Researcher: A phenylalanine stands out on a strand of our target, a LytTr family transcriptional regulator from Lactobacillales. The target sequence is MEILPVKTAVRTELLRVSDLILVDVDGTSLILETTNGRLNTTDRLYKFREHLANPDFVQVSKHALININHLKSLENSFSGNMLAMLTNDVTTNVSRRYLSDLEKALGL

The starting nanobody, numbered sequentially along its chain, is QVQLQESGGGLVQAGGSLRLSCAASGNSITDYDMGWYRQAPGKEREFVAGIVVRFIDYADSVKGRFTISRDNAKNTVYLQMNSLKPEDTAVYYCAAKELGTGREYWGQGTQVTVSS

Backbone model:
């Protein structure tokens, strides 16, 4: 079972990769939505993605990676962009530029 | 079950500004994809701006002139409309789409009239 060490402001958390739902950029930090709550770490998305190096994580916007094992459904937003509905009521935008990548990862 | 009430519409000269408000009751707006639509007489309703979670999007015709925002404490969504043009004249509707179910709720609309 893969473990990812995550440096937060107060300690290093040992996160099971299967518990990671969403990686989202917020300014200079990353918000990690997990099955056990939220973690924050200072890192760049592209470096985090390289370190993670896991094909189950798909970039869905300029600012977000999702774990497709946590993807429950896709639905339309008012703007016509897709929304990814994830476990734990986590939601993120799938921008049009990244939709084809997500579809390929899902075998669609 | 969310109920939406728009306010802030009116008559304004071209180049002017208005701020629309959409006060929501019944449920928290954080559970919804919130948006503004508009409909001019004889035209189809069109998307103006949307906000869901932390994502914001605009119709191309209003980018750079309109700003959507929300105040979760007041359960209210705003549309700041700057550099108004006569073609912005329409009834503006606030809408909410419930995350997960897709159920839509609509306000009664507020008239915006931009004179030349």
């Amino acid at each position: 079972m893969e473990i990812l060490p995550v440096k937060t402001a107060v300690r290093t958390e040992l996160l099971r990769v299967s518990d990671l739902i969403l990686v989202d950029v917020d300014g200079t930090s990353l918000i990690l939505e997990t099955t056990n709550g939220r973690l924050n770490t200072t890192d760049r998305l592209y470096k985090f993605r390289e370190h993670l190096a896991n094909p189950d994580f798909v970039q869905v916007s300029k600012h977000a990676l999702i774990n497709i094992n946590h993807l429950k459904s896709l639905e339309n937003s008012f703007s016509g962009n897709m929304l990814a509905m994830l476990t734990n009521d986590v939601t993120t935008n799938v921008s049009r530029r990244y939709l084809s990548d997500l579809e390929k990862a899902l075998g669609l | 079950q969310v109920q939406l009430q728009e306010s802030g519409g009116g008559l304004v000269q071209a180049g002017g500004s208005l701020r629309l408000s959409c006060a929501a009751s019944g449920n928290s707006i954080t559970d919804y994809d919130m948006g503004w639509y508009r409909q001019a007489p004889g035209k189809e309703r069109e998307f103006v701006a949307g906000i869901v979670v932390r994502f914001i999007d605009y119709a191309d015709s209003v980018k750079g002139r309109f700003t959507i925002s929300r105040d979760n404490a007041k359960n209210t969504v705003y549309l700041q409309m700057n550099s108004l043009k006569p073609e912005d004249t329409a009834v503006y509707y606030c809408a909410a789409k419930e995350l997960g179910t897709g159920r839509e709720y609509w306000g009664q609309g507020t008239q915006v009239t931009v004179s030349s």

Modeller: That is target F78, surrounded by binder Y37, F47, A95 and K97, among others. All structures and binding effects here are computed predictions, not laboratory measurements.

Researcher: Each variant mutates the template, the best nanobody so far. Briefly: D to E at position 33, V to P at 52, R to S at 54, and predicted binding?

Modeller: Impairs it. No reliable pose emerges. In CDR2, V52 lies against target L83 and R54 forms a salt bridge with target D24. Serine cannot supply that charge, though any of the mutations could contribute.

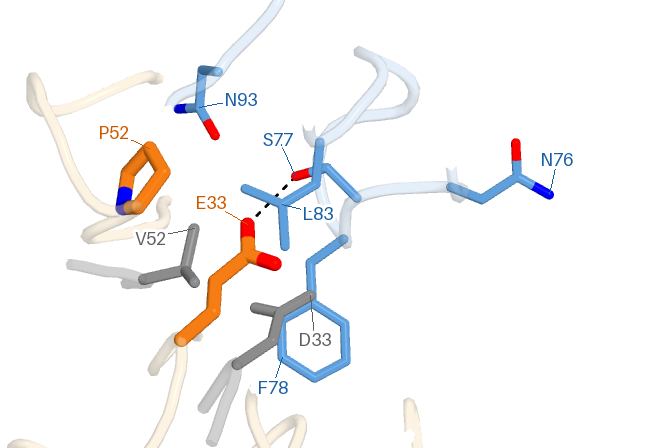
D to E at 33 and V to P at 52 near target F78 and L83, with old side chains gray, new ones orange and target residues blue. Here and below, any dashes link polar atoms that lie close in one sampled model; the text counts only contacts that most of the models share.

Researcher: Estimate whether V to I at position 52, V to A at 53 and T to S at 101 improve, impair or maintain binding.

Modeller: They likely impair it, and the pose is uncertain. The valines meet target L83 and T91, so resizing them may spoil a close fit. Binder T101 has no lasting contact.

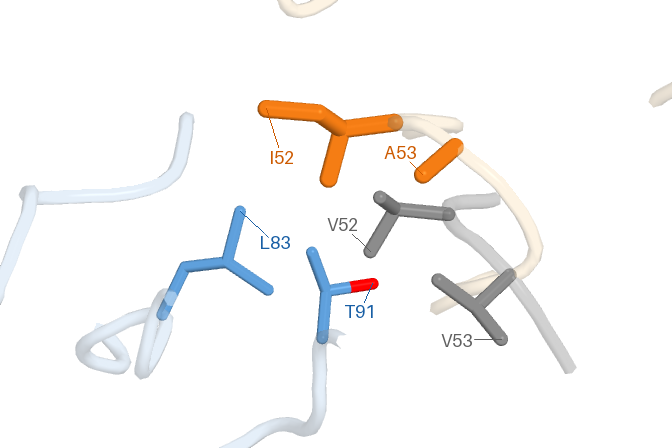
V to I at 52 and V to A at 53, with target L83 and T91.

Researcher: I'm curious whether F to Y at position 55 and D to Y at 57 hold the target more firmly than the template does.

Modeller: No, less firmly, the prediction says, without settling on a pose. F55 rests on target T92 and N93, while D57 hydrogen-bonds to target S79 and N81. Tyrosines can both pack and hydrogen-bond, so those contacts don't explain the result.

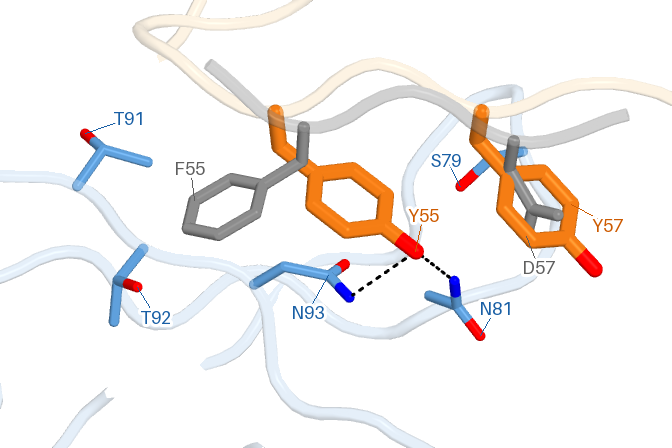
F to Y at 55 and D to Y at 57, with target S79, N81, T92 and N93.

Researcher: Tell me whether D to N at position 57, G to R at 100 and R to V at 103 leave binding better or worse.

Modeller: Predicted worse, with no dependable pose. G100 in CDR3 hydrogen-bonds through its backbone to target E75, possibly in a shape that favors glycine. Asparagine removes the charge at 57, and R103 has no steady contact to lose.

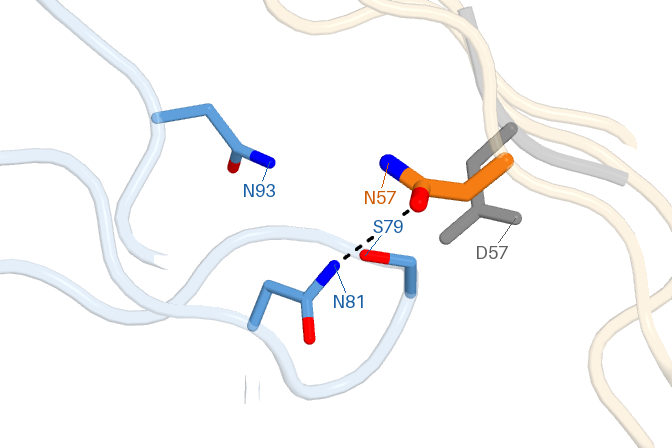
D to N at 57, with target S79, N81 and N93.

Researcher: What about F to Y at position 55 with K to L at 97?

Modeller: That is predicted to impair binding, leaving the pose unresolved. K97 lies along target S77 and F78 and hydrogen-bonds to the backbone of target N76. Leucine's side chain cannot make that bond, which may matter.

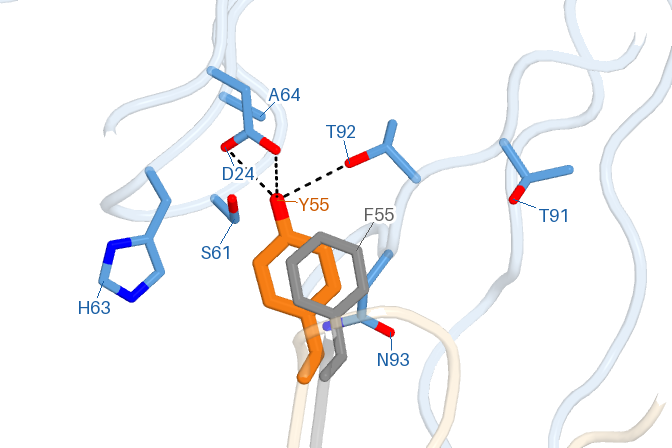
F to Y at 55, with target D24, T92 and N93.

Researcher: Your estimate for D to Y at position 57 and G to D at 102?

Modeller: They likely impair binding, and no pose is trustworthy. G102 grazes target E75, so aspartate could bring like charges together, though D57's hydrogen bonds are also at stake.

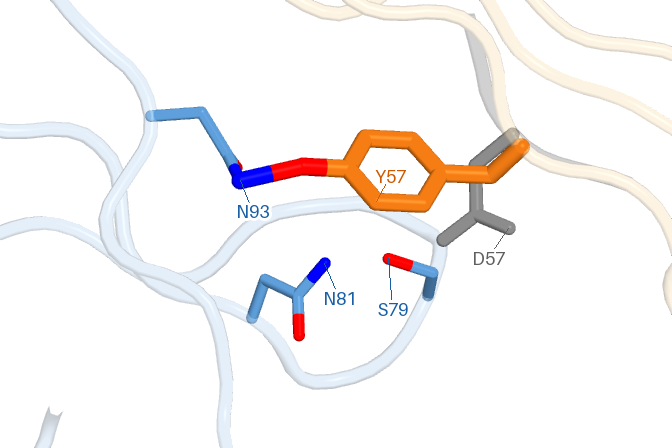
D to Y at 57, with target S79, N81 and N93.

Researcher: Do R to L at position 54, F to Y at 55 and D to S at 57 give a firmer hold?

Modeller: No, a looser one is predicted, with no clear placement. Leucine cannot pair with acidic target D24, and serine may fall short of target S79 and N81.

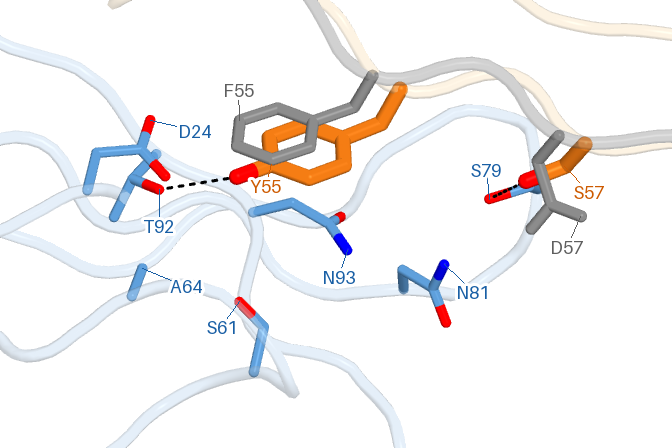
F to Y at 55 and D to S at 57, with target D24, S79 and N81.

Researcher: Better or worse with G to R at position 102 and E to R at 104?

Modeller: Worse, as modelled. The original residues only brush target E75 and F78. Positive charge near E75 sounds suitable, but without a credible pose the contacts offer no explanation.

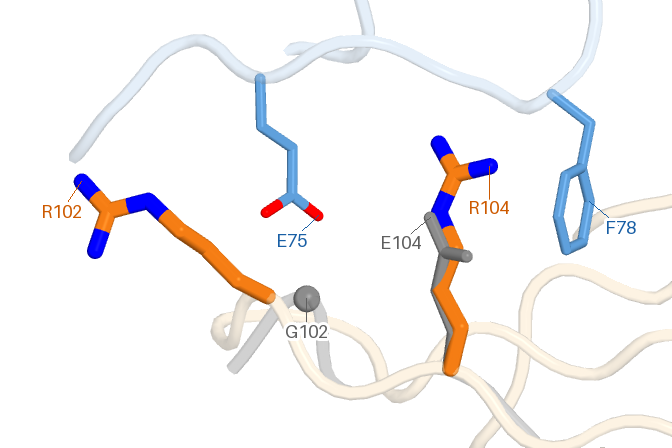
G to R at 102 and E to R at 104, with target E75 and F78.

Researcher: Briefly: D to Y at position 33, D to L at 57, G to R at 102, and predicted binding?

Modeller: Impairs it, with the pose in doubt. D33 in CDR1 hydrogen-bonds to the backbone of target F78, where a ring may be too bulky. Leucine also lacks D57's hydrogen-bonding groups.

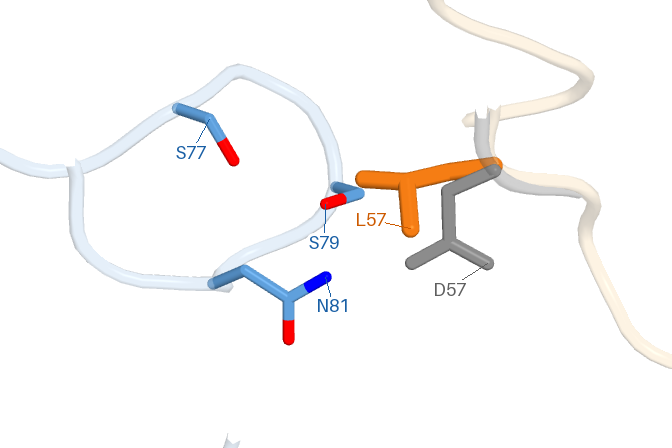
D to L at 57 laid onto the template's pose, with target S77, S79 and N81.

Researcher: Estimate the effect of D to E at position 33 with G to N at 102.

Modeller: They likely maintain binding, so the template stays. E33 keeps aspartate's contacts and adds a hydrogen bond to target S77, while binder K97 slips off that serine. N102 only skims target E75 and N76. Either acid seems acceptable at 33.

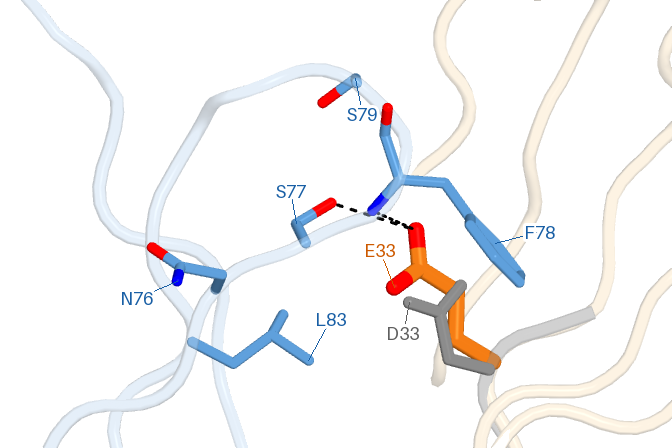
D to E at 33, with target S77 and F78.

Researcher: Is the target held more firmly with G to A at position 35, F to Y at 55 and D to Y at 57?

Modeller: Yes, more firmly in the prediction, making this the new template. Alanine's methyl presses on target F78, which glycine hardly reached. Y55 adds hydrogen bonds to target D24 and T92, and Y57 trades aspartate's bonds for one to target N93. Binder E104 now meets F78, although binder Y37 loses its bond to that residue's backbone. The same tyrosines fared worse without A35, so the methyl makes the difference here, probably by filling space beside the ring.

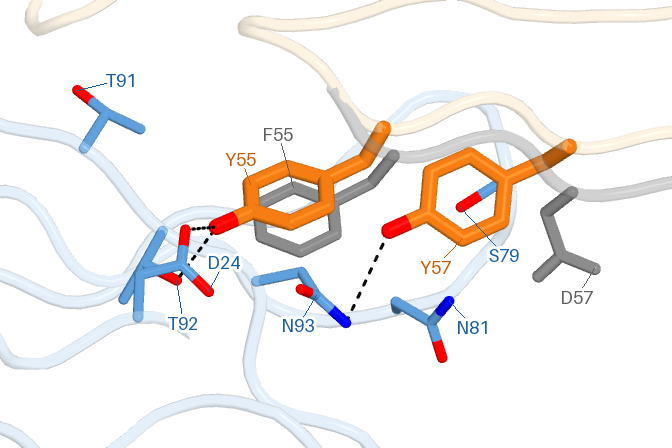
F to Y at 55 and D to Y at 57, with target D24, S79, T92 and N93.

Researcher: Better or worse with K to R at position 97 and E to V at 104?

Modeller: Predicted far worse, with no convincing pose. K97 and E104 both flank target F78, so changing them together may disturb its pocket.

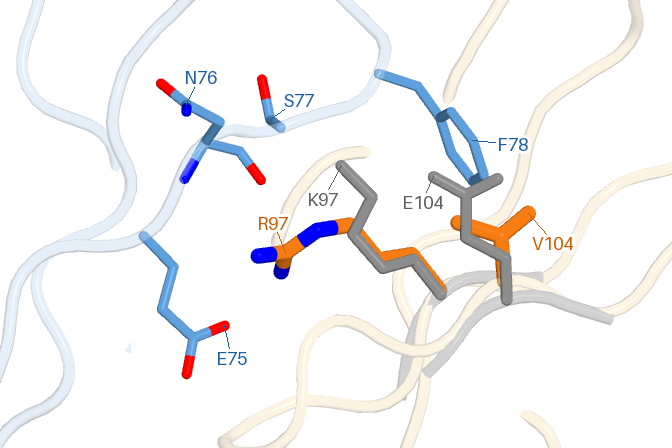
K to R at 97 and E to V at 104 laid onto the template's pose, with target N76 and F78.

Researcher: And V to A at position 53 with K to R at 97?

Modeller: That sharply impairs predicted binding. R97 retains lysine's bond to the target N76 backbone and its contact with F78. A53 touches target T92, whereas valine touched T91. Losing valine's bulk may be costly, but these modest shifts hardly explain so large a drop.

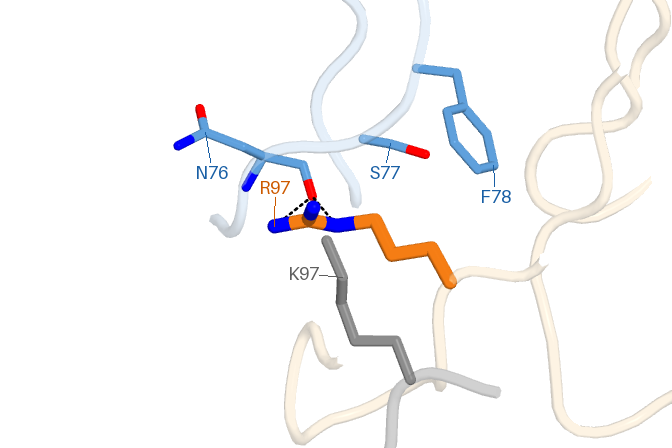
K to R at 97, with target N76, S77 and F78.

Researcher: Your estimate for I to P at position 56 with E to V at 104?

Modeller: They likely impair binding. Neither residue at 56 steadily touches the target. The shorter V104 scarcely reaches target F78, and binder D33 swaps its F78 backbone bond for one to target S77. Thinner packing around the ring is a plausible cause.

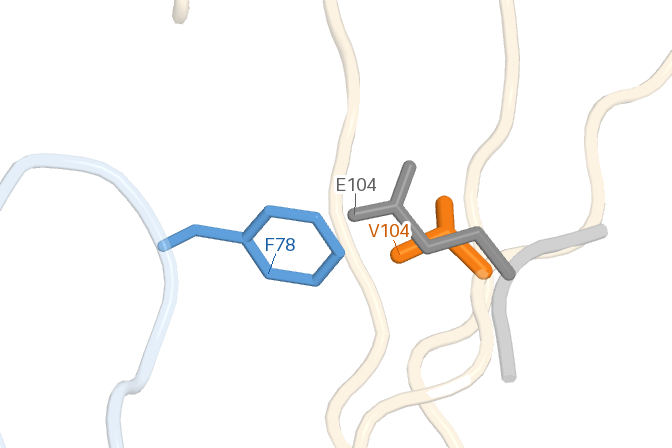
E to V at 104 beside target F78, with the old binder laid onto the new pose.

Researcher: I'm curious whether I to P at position 56 with K to R at 97 tightens the hold.

Modeller: Yes, the predicted hold is far firmer, and this becomes the template. R97 keeps the bond to target N76 and adds a salt bridge to target E75 and packing on S77. Binder D33 now bonds to target S77 and N81, while Y57 loses its bond to target N93. P56 makes no steady contact but may stiffen CDR2. Each mutation fared worse with other partners, so neither earns sole credit.

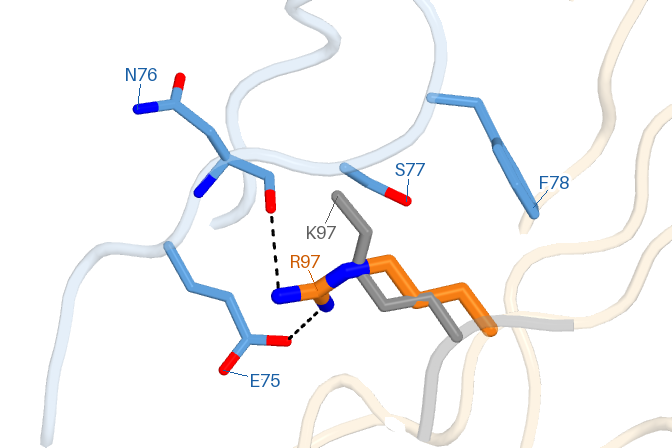
K to R at 97, with target E75, N76, S77 and F78.

Researcher: Tell me whether V to F at position 52 with Y to S at 55 is better or worse.

Modeller: Far worse by prediction, and the pose is unreliable. Phenylalanine may crowd target L83, while serine gives up the ring that covers target D24, H63, T92 and N93.

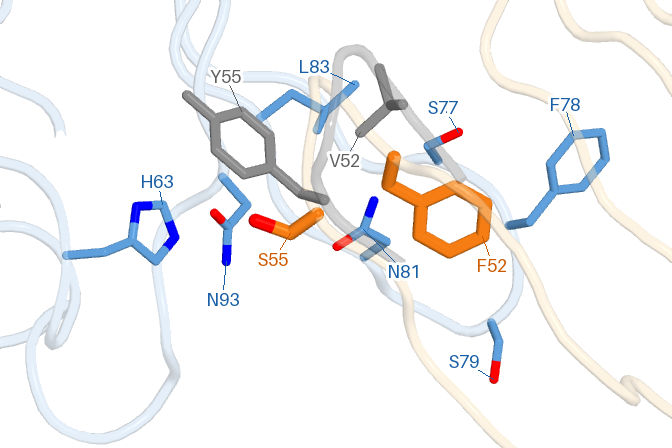
V to F at 52 and Y to S at 55 laid onto the template's pose, with target H63, L83 and N93.

Researcher: Which design is best overall?

Modeller: The one carrying A35, Y55, P56, Y57 and R97, with a confidently modelled interface and far better predicted binding than the start: QVQLQESGGGLVQAGGSLRLSCAASGNSITDYDMAWYRQAPGKEREFVAGIVVRYPYYADSVKGRFTISRDNAKNTVYLQMNSLKPEDTAVYYCAARELGTGREYWGQGTQVTVSS

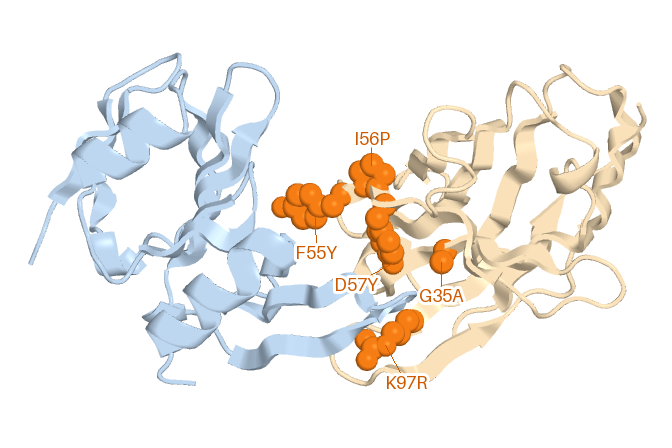
The final complex, target pale blue and binder pale orange, with side chains that differ from the start as orange spheres.

Researcher: What does this target want from a binder?

Modeller: The predictions favor enclosing target F78 with a small methyl at binder position 35, aromatics at 37, 47 and 57, and A95, R97 and E104 alongside. Around that pocket they favor an acid at 33 for target S77 and N81, arginine at 97 for target E75, paired with proline at 56, and glycine at 100. Along CDR2, they favor valines at 52 and 53 against target L83 and T91, tyrosine at 55 for target D24 and T92, and arginine at 54 for D24, despite the like charge of target R38 nearby.

They argue against resizing those valines, removing the charge at 54, shortening 55 or 104, and introducing the tyrosine pair without A35. Those warnings all come from combined mutations, so each substitution needs judging together with its partners.